Mutational analysis of a nanobody against a YtxH domain-containing protein

Target, a YtxH domain-containing protein from a Blastocatellia bacterium: MCAALTDVTAIDLLKFVSGGLVGSFIGSYLAHRFTLHRDRDGRLRNFRGFLEEWRAIVEQTNTDDIPTQYFEHVRSFRREAERVRGDFRDRSEFSRLVIAIGHMTPEAIRAPGKPSRDILAESIDSFLQFVRNA

Starting nanobody (VHH): DVQLVESGGGVVQPGGSLRLSCVASGYTSDLRPKGWYRQAPGKEREKVAHIYSGGSTSYADSAKGRFTISRDESKNTVYLQMNSLRPEDTAAYYCRALDLRALEFYWGQGTLVTVSS

Modelled complex:
Amino acid sequence: MCAALTDVTAIDLLKFVSGGLVGSFIGSYLAHRFTLHRDRDGRLRNFRGFLEEWRAIVEQTNTDDIPTQYFEHVRSFRREAERVRGDFRDRSEFSRLVIAIGHMTPEAIRAPGKPSRDILAESIDSFLQFVRNA
Amino acid sequence: DVQLVESGGGVVQPGGSLRLSCVASGYTSDLRPKGWYRQAPGKEREKVAHIYSGGSTSYADSAKGRFTISRDESKNTVYLQMNSLRPEDTAAYYCRALDLRALEFYWGQGTLVTVSS
């Protein structure tokens, strides 16, 4: 009686522990994947918000009195883009858009109707669409 | 070969209306019509209207309230509806398109608009 119960119980415990270890490994993997997915979505939302704010500044600025926030976006753009670079499958398109925007000068916004202002606005809009399709 | 084809120009009396169209065609689909410029005799080319990829619009002061830019993405076409036309609107009207790959602008050949009594 005791030896038979002990042997069956030990085998069942070993199977249970083995199934629990495999299930725990799969559960840890799935939890890690969910965390990575949530972190990616957060990074992409933050970058989208950065671009949307910059685009609004470009659209609303009608004079040579350029908001400080514009220059803050110019200075931080490459850093903000680097945070999300790994989140895009099409790395060559990402790099192309970063280069196109990253060459904008602070003076791109100064004169309404100038090509450099429209190119900046269109470049940001192109990147926003690229982010939305990610 | 990529081309911008403007149409809808012509002669009209003051107070009249015209609708300009610009279609981008070619083997690549990178070219997107975005806006209109105009050049009157003896003057520099000036912006009339632009419709951005995000959907917002920009107009020259002389066009506000009279001209409307719109687009049909399925036809790769941009339109300029010009109402309440005045003699000073007489010009060659040029479509401007964005090359999405280069992020640079490309010009059409122009269509003539003449507003005269």

The site is mostly helical. It centers on target residues Asp118 to Asp125, with Arg55 on one flank and Arg96 and Ala100 on the other. In the starting design, binder Lys34 forms a salt bridge with target Glu122, and binder Lys47 and Arg96 do so with target Asp118. CDR2 lies along target Asp118, Ala121, Glu122 and Asp125, while CDR3 reaches target Arg96, Ala100, Ile119 and Ser123.

All structures and binding effects described here come from computed models, not from measurement. Each candidate carries a mutation in the binder and is compared with the template, the best design up to that point. Residues are numbered sequentially along each chain, without an antibody numbering scheme.

(1) The Y52G change seems to hurt predicted binding severely. In the template, CDR2 residue Tyr52 hydrogen-bonds to target Asp118 and rests against Asp118, Ala121 and Glu122. With glycine, the binder cannot be placed reliably on the target. Removing both the ring and its hydroxyl probably takes away a central anchor. The template is unchanged.

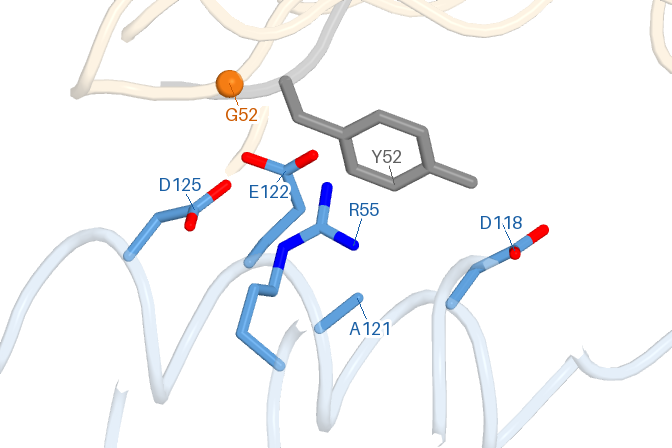
Y52G near target Asp118, Ala121 and Glu122, with the old side chain in gray, the new one in orange and target residues in blue. Only one of the repeated predictions is pictured each time, with dashes for its possible hydrogen bonds; only those that persist from model to model count as bonds in the text.

(2) In terms of predicted binding, L103F is an improvement over the template. Leu103, in CDR3, touches target Ala100 and Ser123. Phenylalanine keeps these contacts and extends to Leu97 and Ser126, suggesting that the larger ring fills this partly nonpolar patch more completely. The candidate becomes the template.

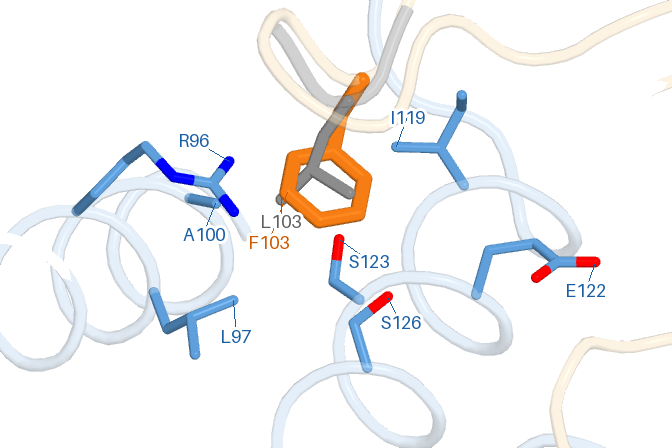
L103F with target Leu97, Ala100, Ser123 and Ser126.

(3) If the binder undergoes G54P, its complex with the target is expected to form less readily. The backbone of Gly54, in CDR2, hydrogen-bonds to target Asp125. Proline touches Asp125 but has no amide hydrogen to donate, and the bond disappears. Binder Ser53 also loses its backbone bond to target Glu122 and its contact with Asp125, and binder Ser56 loses its bond to target Arg55. The rigid ring may therefore distort the loop. Gly54 stays.

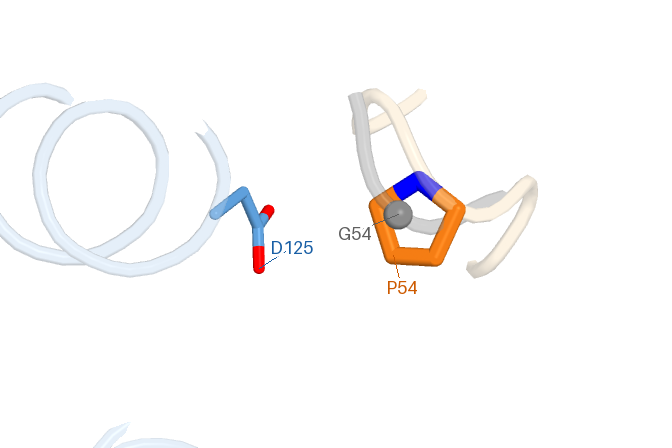
G54P beside target Asp125.

(4) The next mutation is F103Y, and the result is a looser predicted binder than the template. Tyrosine meets the same target residues as phenylalanine and adds a hydrogen bond to Ser126, while binder Ser53 slips away from target Asp125. These contacts do not clearly explain the decline, though the new bond may fail to repay the cost of taking a hydroxyl out of water. Phe103 is retained.

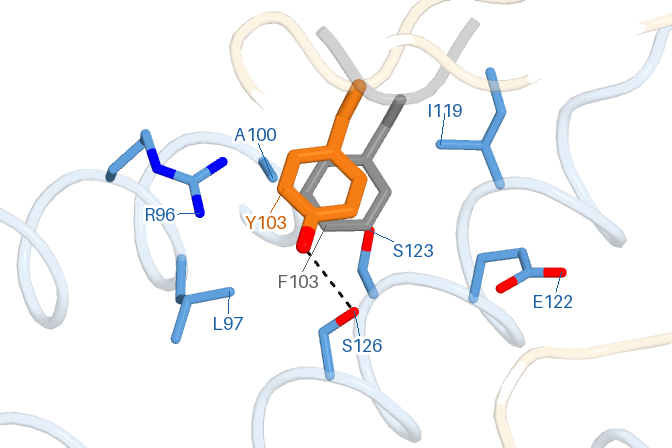
F103Y with target Leu97, Ala100, Ser123 and Ser126.

(5) The G54D change appears to do great harm to predicted binding. Where glycine bonds to target Asp125 through its backbone, aspartate yields no dependable model of the complex. Repulsion between neighboring carboxylates is a plausible cause. The mutation is dropped.

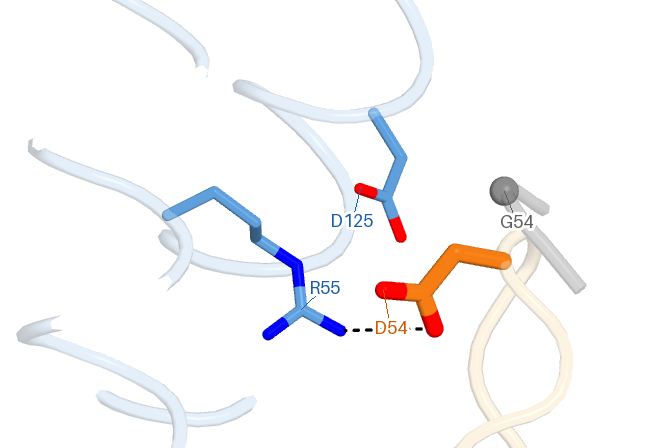
G54D near target Arg55 and Asp125.

(6) For modelled binding, G54L is a step forward from the template. Leucine preserves the backbone hydrogen bond to target Asp125 and lays its side chain against Asp125, Leu128 and Gln129. Binder Ser53 no longer leans on Asp125, but the added nonpolar contact, obtained without giving up the backbone bond, apparently outweighs this. The template now carries L103F+G54L.

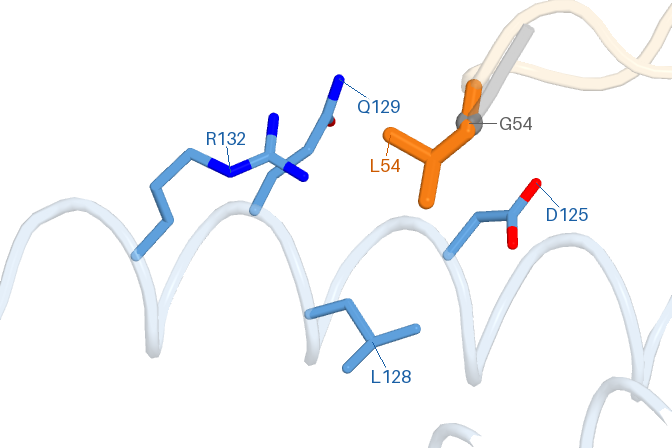
G54L with target Asp125, Leu128, Gln129 and Arg132.

(7) With S53L, the complex is predicted to form more readily. Ser53, in CDR2, hydrogen-bonds to target Glu122 through both its side chain and its backbone. Leucine gives up the side-chain bond, keeps the backbone bond, gains another to Asp125, and sits against Asp125 and Ser126. A closer fit to the helix seems to be worth more here than the serine hydroxyl. The template becomes L103F+G54L+S53L.

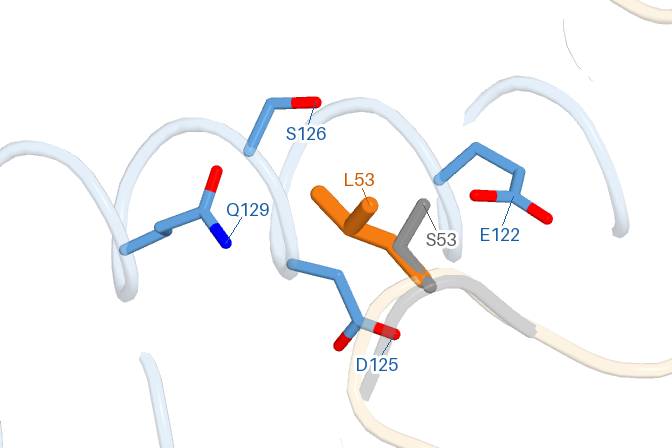
S53L with target Glu122, Asp125, Ser126 and Gln129.

(8) The candidate with L100R is computed to bind about as tightly as the template. Leu100, in CDR3, engages target Arg96 through a backbone hydrogen bond, and arginine makes the same bond with nothing added. A contact made by the main chain is probably indifferent to this exchange. Leu100 stays.

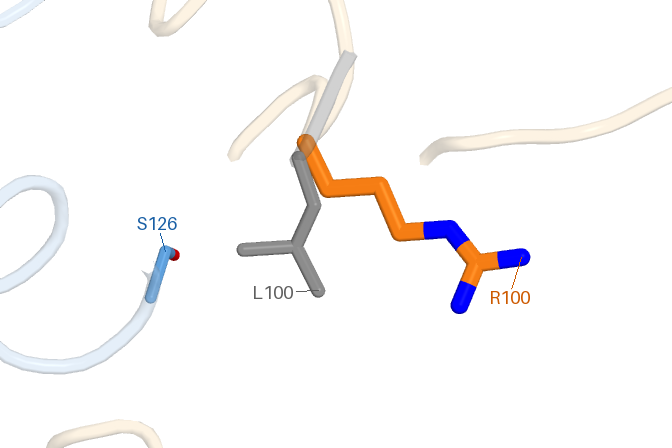
L100R near target Ser126.

(9) The L54F change seems to weaken predicted binding. In the current template, Leu54 touches target Asp125 and Leu128. Phenylalanine reaches Gln129 and Arg132 as well, but forfeits the backbone bond to Asp125. Binder Leu53 also parts from target Ser126, and the bond from binder Ser56 to target Arg55 breaks. The ring likely gains its reach by displacing CDR2. Leu54 is kept.

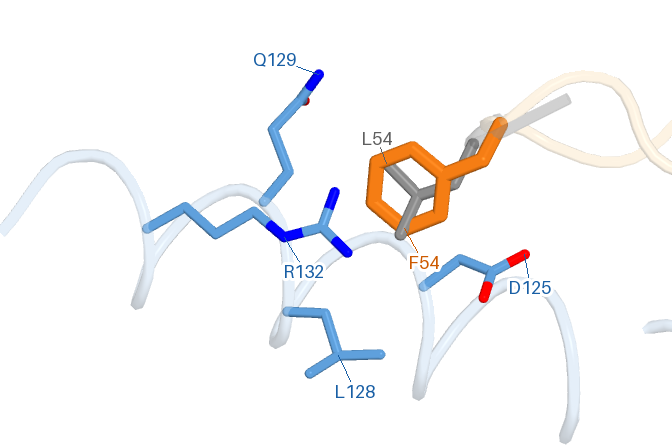
L54F with target Asp125, Leu128, Gln129 and Arg132.

(10) In terms of predicted binding, L54D is a long step backward from the template. Leucine's contacts with target Asp125 and Leu128 give way to a complex with no trustworthy arrangement. Aspartate has the same effect in candidate 5, which supports the inference that negative charge is poorly tolerated beside Asp125. The template stands.

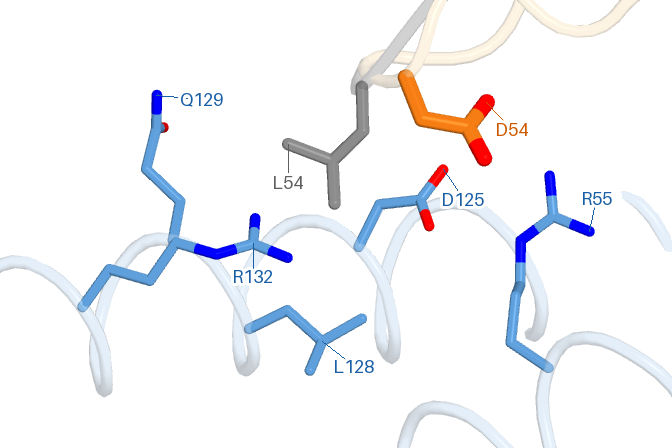
L54D near target Asp125, Leu128 and Gln129.

(11) If the binder undergoes L100Q, its complex is expected to form about as readily as before. Glutamine retains the backbone bond to target Arg96 and adds a hydrogen bond to Ser126. The addition brings no evident benefit, perhaps because water satisfies these polar groups equally well. Leu100 again remains.

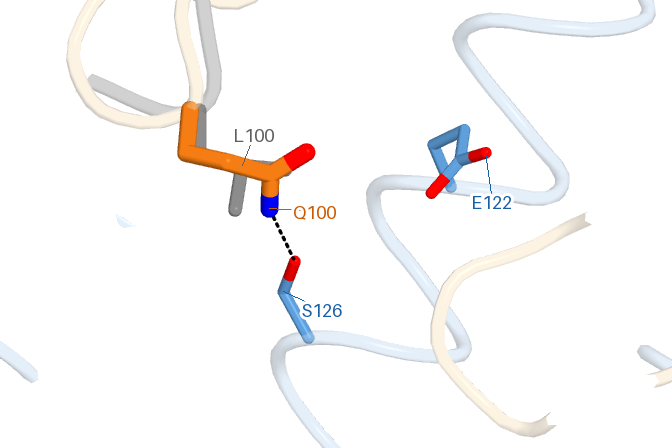
L100Q with target Glu122 and Ser126.

(12) Next comes Y52R, which gives a far looser predicted binder than the template. Arginine still touches target Ala121 and Glu122 and forms salt bridges with Glu59 and Asp125. However, it abandons tyrosine's hydrogen bond and contact with Asp118, and it presses against the like-charged target Arg55. Binder His50 also loses contact with Asp118. The salt bridges apparently cannot offset the repulsion and the weakened hold on Asp118. Tyr52 is retained.

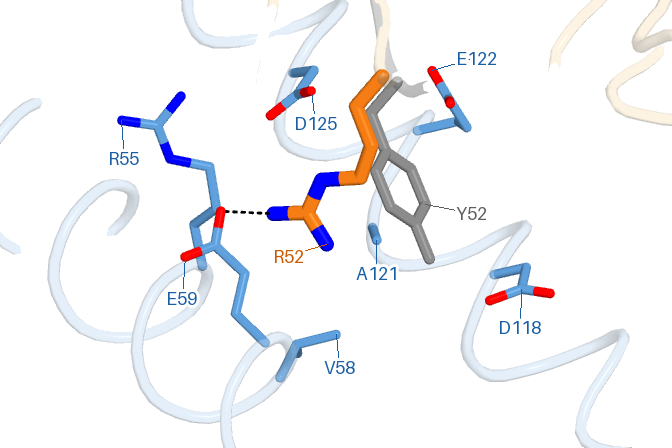
Y52R with target Arg55, Glu59, Asp118, Ala121, Glu122 and Asp125.

(13) The Y52W change appears to hurt modelled binding. Tryptophan covers target Asp118, Ala121 and Glu122 as tyrosine does, but without the hydrogen bond to Asp118. Binder His50 loses its contact with Asp118, and binder Leu54 and Ser56 lose their bonds to target Asp125 and Arg55, respectively. The milder decline than with glycine or arginine suggests that an aromatic ring does part of the job, with tyrosine's size and hydroxyl supplying the rest. The template is unchanged.

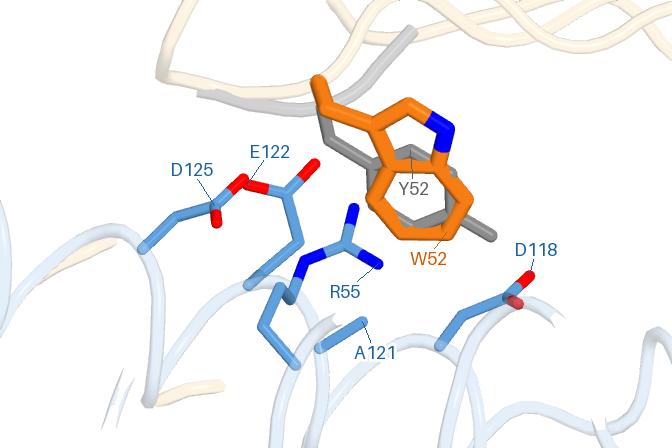
Y52W with target Asp118, Ala121 and Glu122.

(14) For predicted binding, L54W is a major setback relative to the template. Tryptophan hydrogen-bonds to the backbone of target Asp125 and touches Asp125, Gln129 and Arg132, but leucine's own backbone bond and its contact with Leu128 are gone. Binder Leu53 loses its backbone bond to target Glu122 and its contact with Ser126, and binder Ser56 releases target Arg55. As with phenylalanine, bulk seems to unseat the loop, here more severely. Leu54 stays.

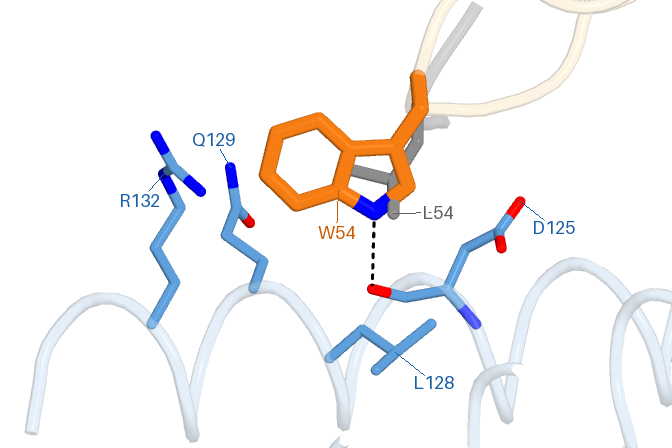
L54W with target Asp125, Leu128, Gln129 and Arg132.

(15) With L54I, the complex is predicted to form less readily. Isoleucine touches only target Asp125, losing both the backbone bond and the contact with Leu128. Since it is an isomer of leucine, shape is the likely cause: branching next to the backbone may restrict the loop and shorten the side chain's reach. The mutation is not adopted.

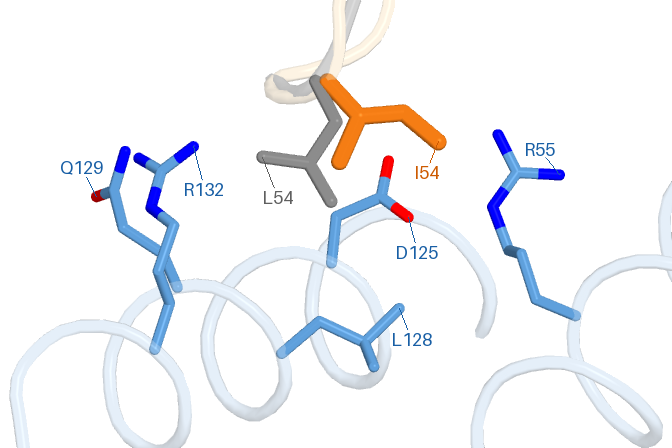
L54I near target Asp125 and Leu128.

The best design overall is candidate 7, S53L+G54L+L103F. It is predicted to bind far better than the starting nanobody, and its interface is modelled with confidence.

Final sequence: DVQLVESGGGVVQPGGSLRLSCVASGYTSDLRPKGWYRQAPGKEREKVAHIYLLGSTSYADSAKGRFTISRDESKNTVYLQMNSLRPEDTAAYYCRALDLRAFEFYWGQGTLVTVSS

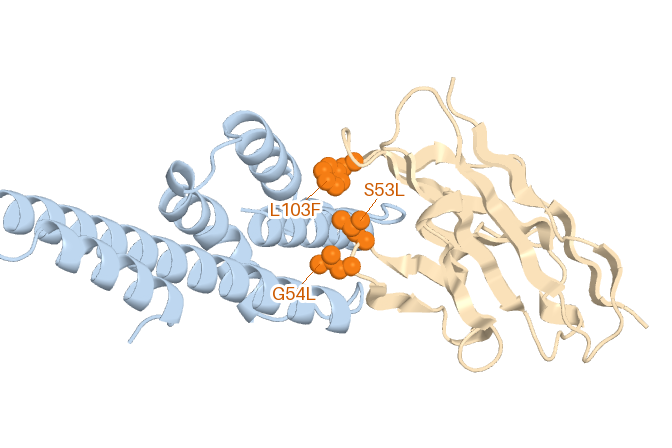
The final complex, with the target in pale blue, the binder in pale orange and the side chains that differ from the start as orange spheres.

The predictions favor a binder that combines hydrogen bonds to the target's acidic Asp118, Glu122 and Asp125 with well-fitted nonpolar side chains. In CDR2, they favor tyrosine at 52 to anchor on target Asp118, and leucine at 53 and 54 to cover the helix around Asp125, Ser126 and Leu128 while keeping the backbone bonds. In CDR3, they favor phenylalanine at 103, against target Leu97, Ala100, Ser123 and Ser126. Position 100 binds through its backbone and accepts leucine, arginine or glutamine about equally. The salt bridges from binder Lys34, Lys47 and Arg96 persist in the final model, as do contacts from binder Leu98 and Phe105, although none of these positions is tested.

The predictions disfavor glycine, arginine or tryptophan at binder position 52, tyrosine at 103, and aspartate, proline, isoleucine, phenylalanine or tryptophan at 54. In these models, an extra hydrogen bond or salt bridge does not by itself strengthen binding, and wider contact is unhelpful when it costs CDR2 its existing bonds.